# Reading a Two-Helix Binder on ATP Synthase Subunit Delta

The target is the delta subunit of bacterial ATP synthase, possibly a single domain of it. This subunit helps join the enzyme's catalytic head to its membrane-embedded part.

Target sequence: MKNSSTTNRYSDAIFDIAKEDNELDSWKLFLEDLSEVFSDSKIVEFFQDPKISNKNKLELISNSEIKTNARQLNFLRLVIEKGNTFLIDSILNRFNKLTDNLNGIKRADVITAFQLEQEELGKINKKLSDLVGSKVVSVNWVDREILGGFIAKFDDQMLDMSTKGKLDRLKESIID

The binder is a 78-residue minibinder.

Starting design: SLLDKFMDLLIDFLDAIIDELLDEIDDDDDDDDDDDRDRLRSVLKIAMLIYGDNDANTEKNRRRYEKYKRAYERLARQ

Predicted structure:
Amino acid sequence: MKNSSTTNRYSDAIFDIAKEDNELDSWKLFLEDLSEVFSDSKIVEFFQDPKISNKNKLELISNSEIKTNARQLNFLRLVIEKGNTFLIDSILNRFNKLTDNLNGIKRADVITAFQLEQEELGKINKKLSDLVGSKVVSVNWVDREILGGFIAKFDDQMLDMSTKGKLDRLKESIID
Amino acid sequence: SLLDKFMDLLIDFLDAIIDELLDEIDDDDDDDDDDDRDRLRSVLKIAMLIYGDNDANTEKNRRRYEKYKRAYERLARQ
């Protein structure tokens, strides 16, 4: 079963709450703490096991150093009761995307033939920012088949500035 | 780290749950306590995962693992 719609419902709901309460930073820190804890498969196994009561699961949370306000605790309670603790990292990732979009930041995957140094990636980020009209932050991935240049993949578009892409377009323009 | 502290808490919490369930099963050993035995089996399995991992090199953790392994094997014989 695909879990992306469930992740979206959680993330969108808590994003709206965090925005209305002007607590986006607090919610981000809270979700990061949850992601650290629930990254361990043994902890997820405990919380996903139906033979362990929700009372026991919530008691463990209440004795822990995970800091929550009332709405954050209600969110965590719901995730635990629905058996969705395995989604927490995905929820954090989408919350961060929503926050970046609110702040005018676009995220990109930058694909290059060789791993870039941070300075080189910064130059690409600046070029992309000029092209898309927003601040760009990115993660570099390597695909040696692009020959050179880069491909930038955003959620809503792709910019192919690779040598392979330029050659393919030139090849298509040649008519016998 | 928060994860390390949470894991320590979980370990102590599992120990307490296991002791409670062992006491309940001993008190009603001729009852149809299949749910309690299943619950204990589940908790022991998780405890053995935690103590069987490479991050548990202390003598205390080795003793906990052997304790839970013996209890788990006793349940399987029933």
């Amino acid at each position: 079963m695909k879990n992306s719609s469930t992740t979206n419902r959680y993330s969108d709901a808590i994003f709206d709450i965090a925005k209305e309460d002007n607590e986006l930073d607090s919610w981000k820190l809270f979700l990061e703490d949850l992601s650290e804890v629930f990254s361990d498969s043994k902890i997820v196994e405990f919380f996903q096991d139906p033979k362990i009561s929700n009372k026991n699961k919530l008691e463990l949370i209440s004795n822990s150093e995970i800091k929550t306000n009332a709405r954050q605790l209600n969110f965590l309670r719901l995730v635990i009761e629905k058996g969705n603790t395995f989604l927490i990292d995905s929820i954090l990732n989408r919350f961060n995307k929503l926050t970046d979009n609110l702040n005018g930041i676009k995220r990109a995957d930058v694909i290059t033939a060789f791993q870039l140094e941070q300075e080189e990636l910064g130059k690409i980020n600046k070029k992309l920012s000029d092209l898309v009209g927003s601040k760009v932050v990115s993660v570099n991935w390597v695909d040696r088949e692009i020959l050179g240049g880069f491909i930038a993949k955003f959620d809503d578009q792709m910019l192919d500035m690779s040598t392979k892409g330029k050659l393919d377009r030139l090849k298509e323009s040649i008519i016998d | 780290s928060l994860l390390d502290k949470f894991m320590d808490l979980l370990i102590d919490f599992l120990d307490a749950i296991i002791d409670e369930l062992l006491d309940e099963i001993d008190d009603d050993d001729d009852d149809d306590d299949d749910d309690d035995r299943d619950r204990l089996r589940s908790v022991l399995k998780i405890a053995m995962l935690i103590y069987g991992d490479n991050d548990a090199n202390t003598e205390k953790n080795r003793r906990r693992y052997e304790k839970y392994k013996r209890a788990y094997e006793r349940l399987a014989r029933q």

Every structure and every binding effect below is computed, not measured.

In the starting model, two binder helices lie against target helices and the loops beside them. Helix 1 supplies most of the greasy contact: its Leu2, Leu3, Phe6, Leu9, Leu10 and Phe13 face a patch that includes target Val37, Ile43, Phe46 and Leu60. Helix 2 runs along a more charged edge, where binder Asp38 pairs with target Lys51. Just past that helix, binder Asp53 pairs with target Lys42. Each mutant below is compared with the incumbent, the best design up to that point.

## Helix 1: Phe6 and Leu2

State how the F6P substitution alters the interaction between the binder and the target. Binder Phe6 sits in helix 1 and touches target Val37, Ile43, Phe47, Leu60, Ile61, Ser64 and Ile66.

Prediction: the interaction is greatly diminished, and the incumbent stays. The model finds no trustworthy placement for this mutant, so its contacts can't be read. A likely reason is that proline lacks the large aromatic ring that fills this greasy patch.

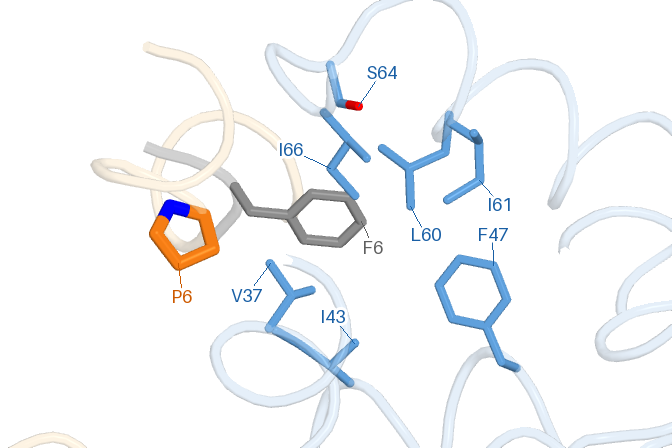
F6P laid onto the earlier design's pose, with the old side chain gray, the new one orange, and target residues including Val37, Phe47 and Leu60 blue. The close-ups each come from a single predicted structure, whose polar contacts are dashed; the text goes by what most predictions agree on, which may be fewer bonds.

Is the interaction with the target likely to be reinforced by L2M? Binder Leu2, near the start of helix 1, touches target Asp33, Val37 and Glu65.

Prediction: no, it is likely left about as is, and the incumbent stays. Met2 keeps Asp33 and Val37, loses Glu65, and gains a hydrogen bond from its backbone to target Glu36. Both side chains are hydrophobic and similar in size, which probably explains the small effect.

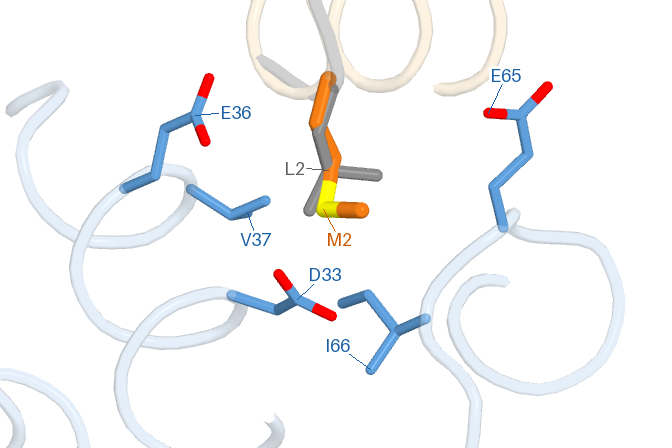
L2M beside target Asp33, Glu36, Val37, Glu65 and Ile66.

If we swap in the F6I variant, does the binder hold onto the target any differently? Phe6 still has the seven target contacts listed for F6P.

Prediction: yes, it loses hold, and the incumbent stays. Ile6 reaches only target Val37, Ser64 and Ile66. Nearby, binder Leu3 gives up its backbone hydrogen bond to Glu36 and its contact with Val37, though it now meets Asp40, and Leu2 leaves Glu65. The smaller side chain probably fills less of the patch.

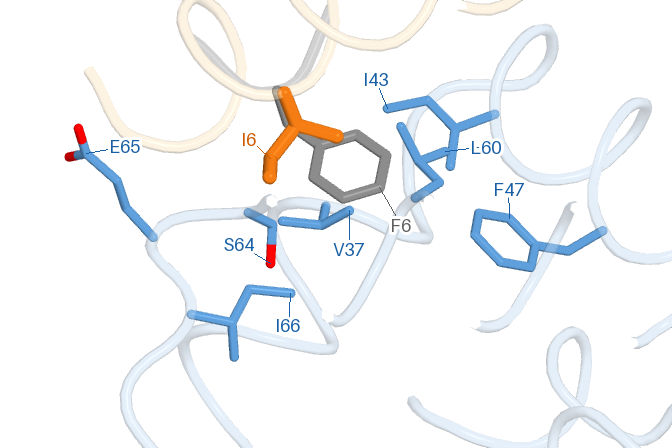
F6I beside target residues including Val37, Ile43, Phe47, Leu60 and Ile66.

## Helix 2: Ile46 and Gly52

Evaluate the effect of I46L on the affinity of the binder for the target. Binder Ile46, in helix 2, touches target Glu45 and Phe46.

Prediction: no discernible effect on affinity, so the incumbent stays. Leu46 keeps both contacts. Elsewhere, binder Leu3 gains Asp40, while Met7 loses Asp40, Asp38 loses its packing on Lys51, and Leu49 loses Lys42. Isoleucine and leucine match in size and polarity, which may be why little changes.

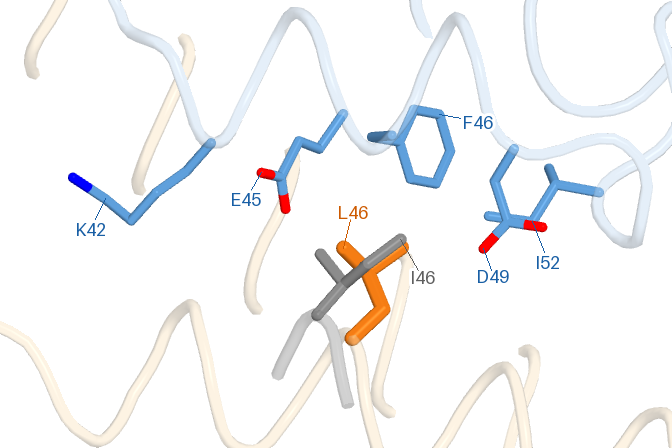
I46L beside target Lys42, Glu45, Phe46, Asp49 and Ile52.

Where does the G52E variant land relative to the incumbent? Binder Gly52, at the end of helix 2, has no steady contact with the target.

Prediction: above it. This mutant becomes the incumbent, and G52E is carried forward. Glu52 makes no steady target contact either, so the contacts don't explain the gain. One possibility is a longer-range charge effect, since the new negative charge sits next to binder Asp53, which pairs with target Lys42.

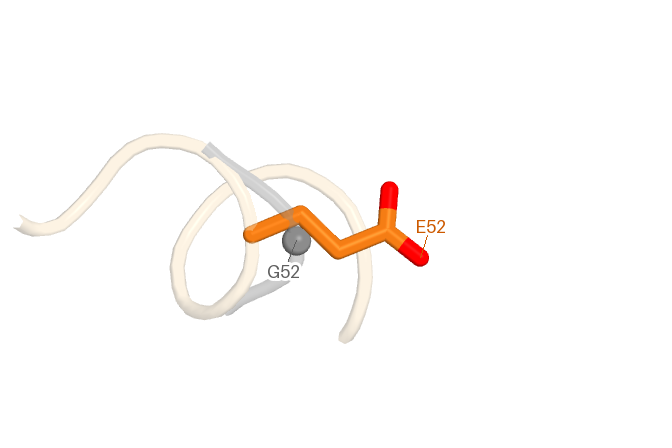
G52E, with no target residue close enough to be drawn.

## Phe6 again, and Ile50

State how the F6I substitution alters the interaction now that the incumbent carries G52E. Phe6 has the same seven target contacts as before.

Prediction: the interaction is diminished, and the incumbent stays. Ile6 again keeps only target Val37, Ser64 and Ile66. Binder Leu3 gains Asp40, Lys5 packs against Glu65 and Leu10 reaches Leu60, while Arg39 loses Lys51. These scattered gains apparently don't make up for the bulk missing at position 6.

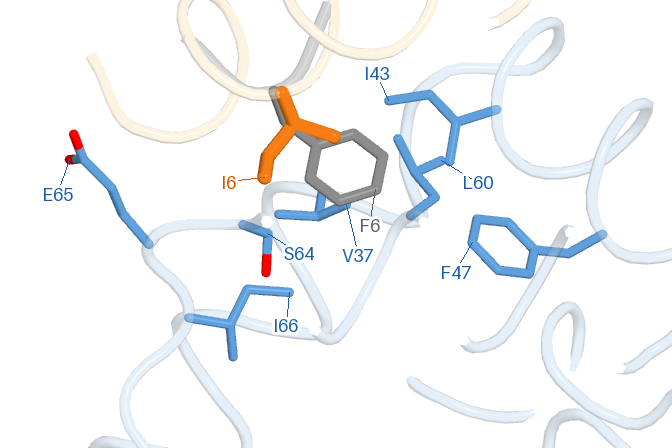
F6I in the G52E background, beside target residues including Val37, Ile43, Phe47, Leu60 and Ile66.

Is the interaction with the target likely to be reinforced by I50T? Binder Ile50, in helix 2, touches target Lys42.

Prediction: no, it is likely left much as is, and the incumbent stays. Thr50 still touches Lys42, though binder Arg39 loses its contact with Lys51. Threonine is smaller and more polar, but a lone contact with a charged lysine probably asks little of a greasy side chain.

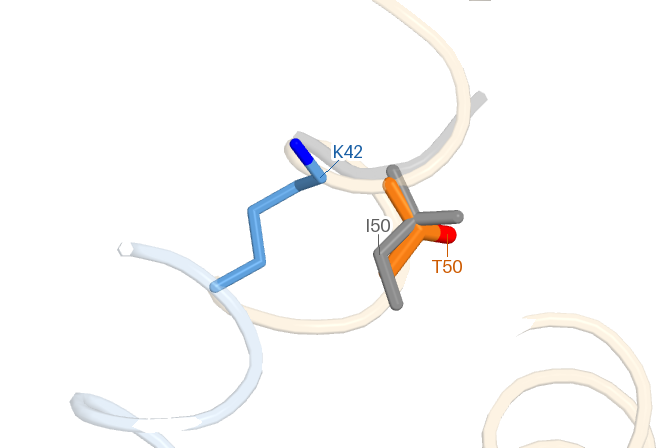
I50T beside target Lys42.

If we swap in the F6L variant, does the binder hold onto the target any differently? Leucine is hydrophobic like Phe6, but has no ring.

Prediction: yes, it loses hold, and the incumbent stays. Leu6 keeps target Val37, Ile43 and Leu60, but not Phe47, Ile61, Ser64 or Ile66. Binder Leu2 now meets Ile66, Leu3 meets Asp40 and Lys5 packs on Glu65, while Leu10 loses Ile43. As with isoleucine, the likely reason is lost bulk.

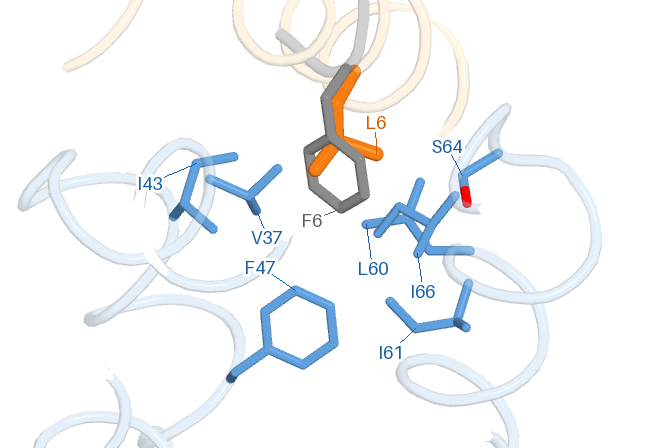
F6L beside target residues including Val37, Ile43, Phe47, Leu60 and Ile66.

Evaluate the effect of F6W on the affinity of the binder for the target. This mutation keeps an aromatic side chain in place of Phe6, but a larger one.

Prediction: affinity decreases, and the incumbent stays. Trp6 holds every target contact of Phe6 except Ile43. Elsewhere, binder Leu2 leaves Glu65, and Leu3 stops packing on Glu36 but gains Asp40. The contact changes are modest and don't fully explain the drop; perhaps the larger ring is simply too big for a space that suits phenylalanine.

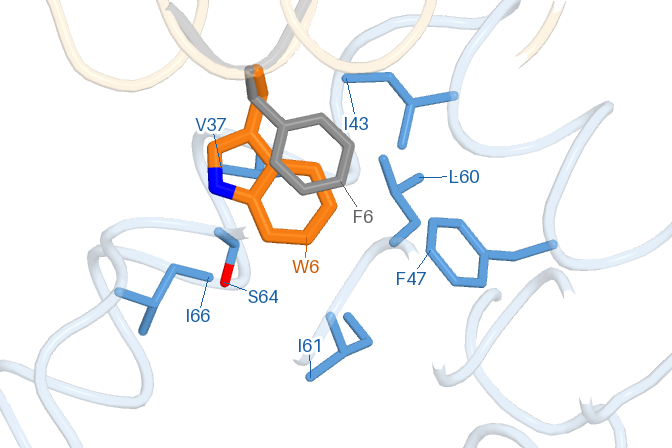
F6W beside target residues including Val37, Ile43, Phe47, Leu60 and Ile66.

## The Lys51 and Ile52 edge: Arg39

Where does the R39F variant land relative to the incumbent? Binder Arg39, early in helix 2, packs against target Lys51.

Prediction: above it. This mutant becomes the incumbent, so R39F now joins G52E. Phe39 leaves Lys51 and packs on target Ile52, and binder Leu10 gains Leu60. A plausible reading is that a positive arginine suits a positive lysine poorly, whereas a phenylalanine suits a hydrophobic isoleucine well.

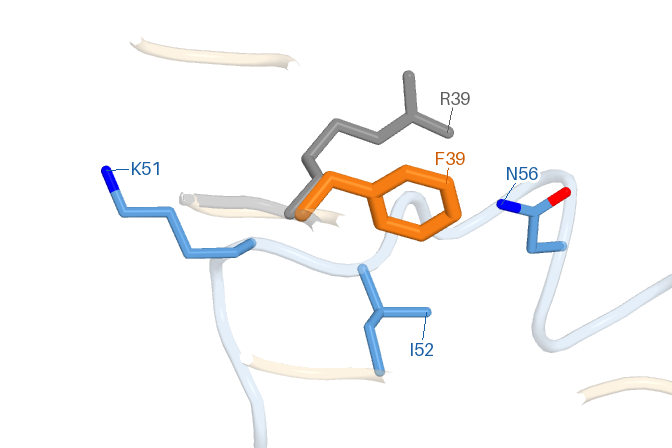
R39F beside target Lys51, Ile52 and Asn56.

## Both helices: Lys5 and Ile46

State how the K5R substitution alters the interaction between the binder and the target. Binder Lys5, in helix 1, packs on target Glu65 and forms a salt bridge with it.

Prediction: it leaves the interaction essentially unaltered, and the incumbent stays. Arg5 keeps both the packing and the salt bridge. The positive charge is preserved, which probably accounts for the result.

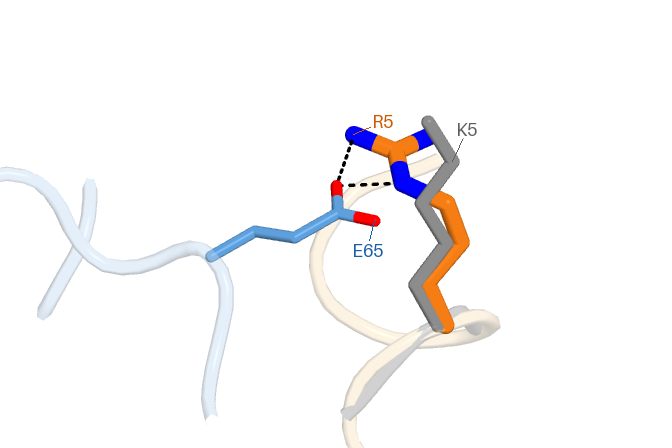
K5R beside target Glu65.

Is the interaction with the target likely to be reinforced by I46L, now that R39F is in place? Ile46 touches target Glu45 and Phe46.

Prediction: no, it is likely undermined, and the incumbent stays. Leu46 keeps Phe46 but trades Glu45 for Lys42. Binder Phe39 gains Lys51, yet two salt bridges disappear: binder Asp38 with Lys51, and binder Lys45 with Glu45. Losing those charge pairs may explain why the swap costs more here than it did earlier.

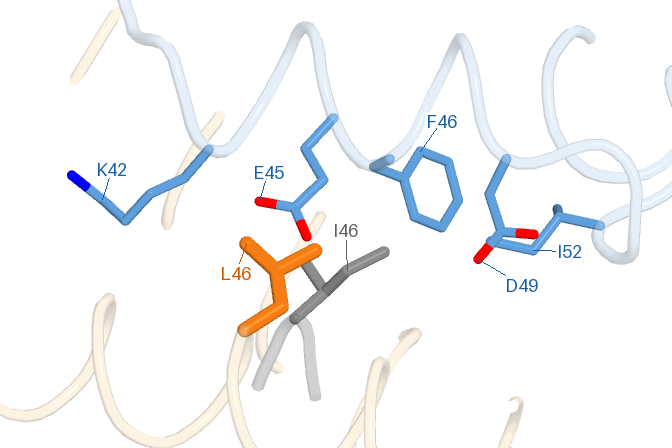
I46L in the background carrying R39F, beside target Lys42, Glu45, Phe46, Asp49 and Ile52.

## The start of helix 1: Leu3, Leu2 and Lys5

If we swap in the L3R variant, does the binder hold onto the target any differently? Binder Leu3 packs on target Glu36 and Val37, and its backbone hydrogen-bonds to Glu36.

Prediction: not really; it holds about the same, and the incumbent stays. Arg3 keeps all of those contacts and adds packing and a salt bridge with target Asp40. The opposite charges fit, but the extra pair brings no clear predicted gain, perhaps because losing a greasy side chain offsets it.

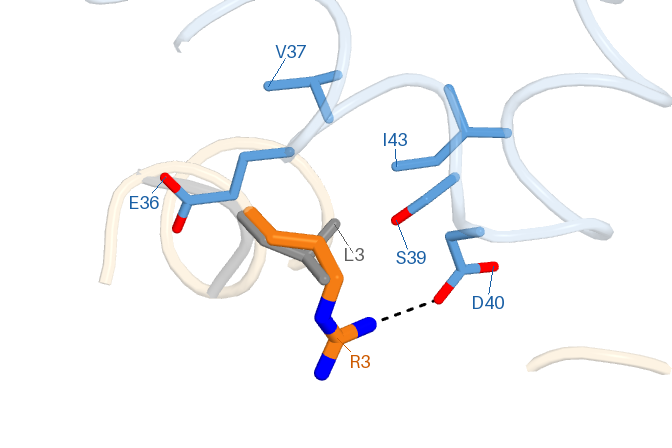
L3R beside target Glu36, Val37, Ser39, Asp40 and Ile43.

Evaluate the effect of L2I on the affinity of the binder for the target. Leu2 touches target Asp33, Val37 and Glu65.

Prediction: no discernible effect on affinity, so the incumbent stays. Ile2 keeps Asp33 and Val37, swaps Glu65 for Glu36 and Ile66, and binder Leu3 loses its backbone hydrogen bond to Glu36. The side chain remains hydrophobic and equal in size, so a small effect is unsurprising.

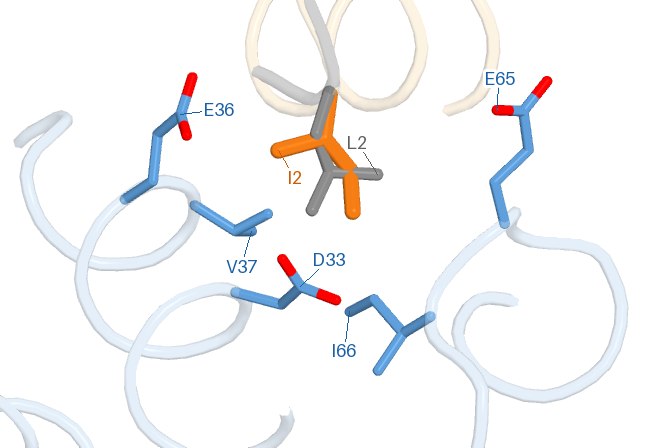
L2I beside target Asp33, Glu36, Val37, Glu65 and Ile66.

Where does the K5L variant land relative to the incumbent? Lys5 packs on target Glu65 and forms a salt bridge with it.

Prediction: roughly on par, and the incumbent stays. Leu5 has only a marginal contact with Glu65, and the salt bridge is gone because leucine carries no charge. That pair therefore seems to contribute little to the predicted affinity.

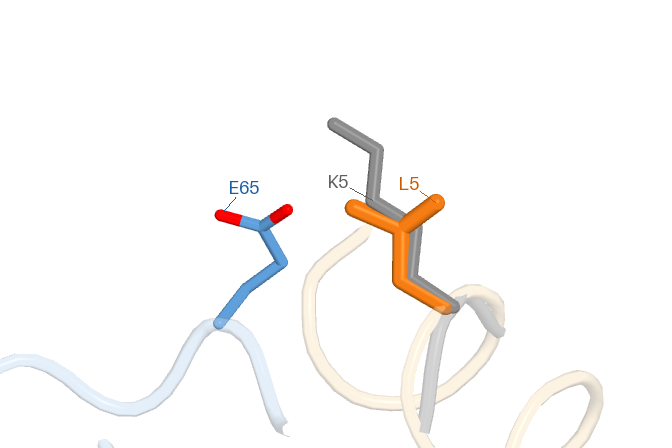
K5L beside target Glu65.

## The final design

The last incumbent carries two mutations, G52E and R39F, and is predicted to bind better than the starting design.

Final design: SLLDKFMDLLIDFLDAIIDELLDEIDDDDDDDDDDDRDFLRSVLKIAMLIYEDNDANTEKNRRRYEKYKRAYERLARQ

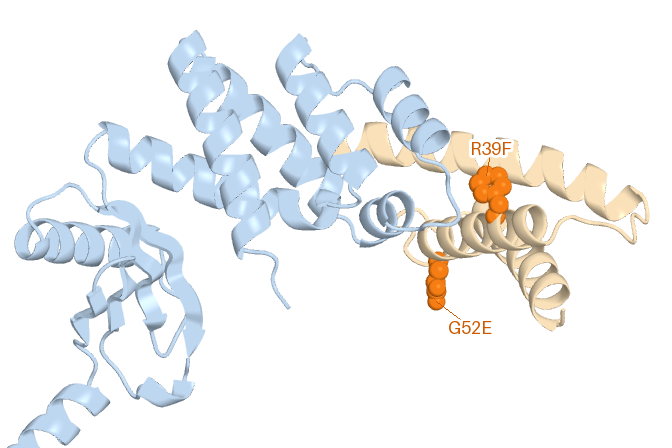
The whole final complex, with the target pale blue, the binder pale orange, and the side chains that differ from the start shown as orange spheres.

## What this target wants from a binder

The predictions favor a phenylalanine at binder position 6, set among target Val37, Ile43, Phe47, Leu60, Ile61, Ser64 and Ile66. Isoleucine and leucine fall short, tryptophan does no better, and proline is by far the worst. The lesson is to match the size of the patch, not just its greasiness.

At position 39, they favor an aromatic side chain against target Ile52 over a positive one against Lys51. At position 52, they favor glutamate over glycine, for reasons the contacts leave open.

Isoleucine is the safer choice at position 46, since leucine is neutral in one background and worse in another. Positions 2, 3, 5 and 50 tolerate the changes tried there. Binder Leu9, Leu10 and Phe13 add hydrophobic contact, while Asp38 and Asp53 pair with target lysines; none of these five was varied, so their importance is only inferred.

What to avoid is a proline or a poorly sized side chain at position 6, and the assumption that each added contact or salt bridge must improve binding.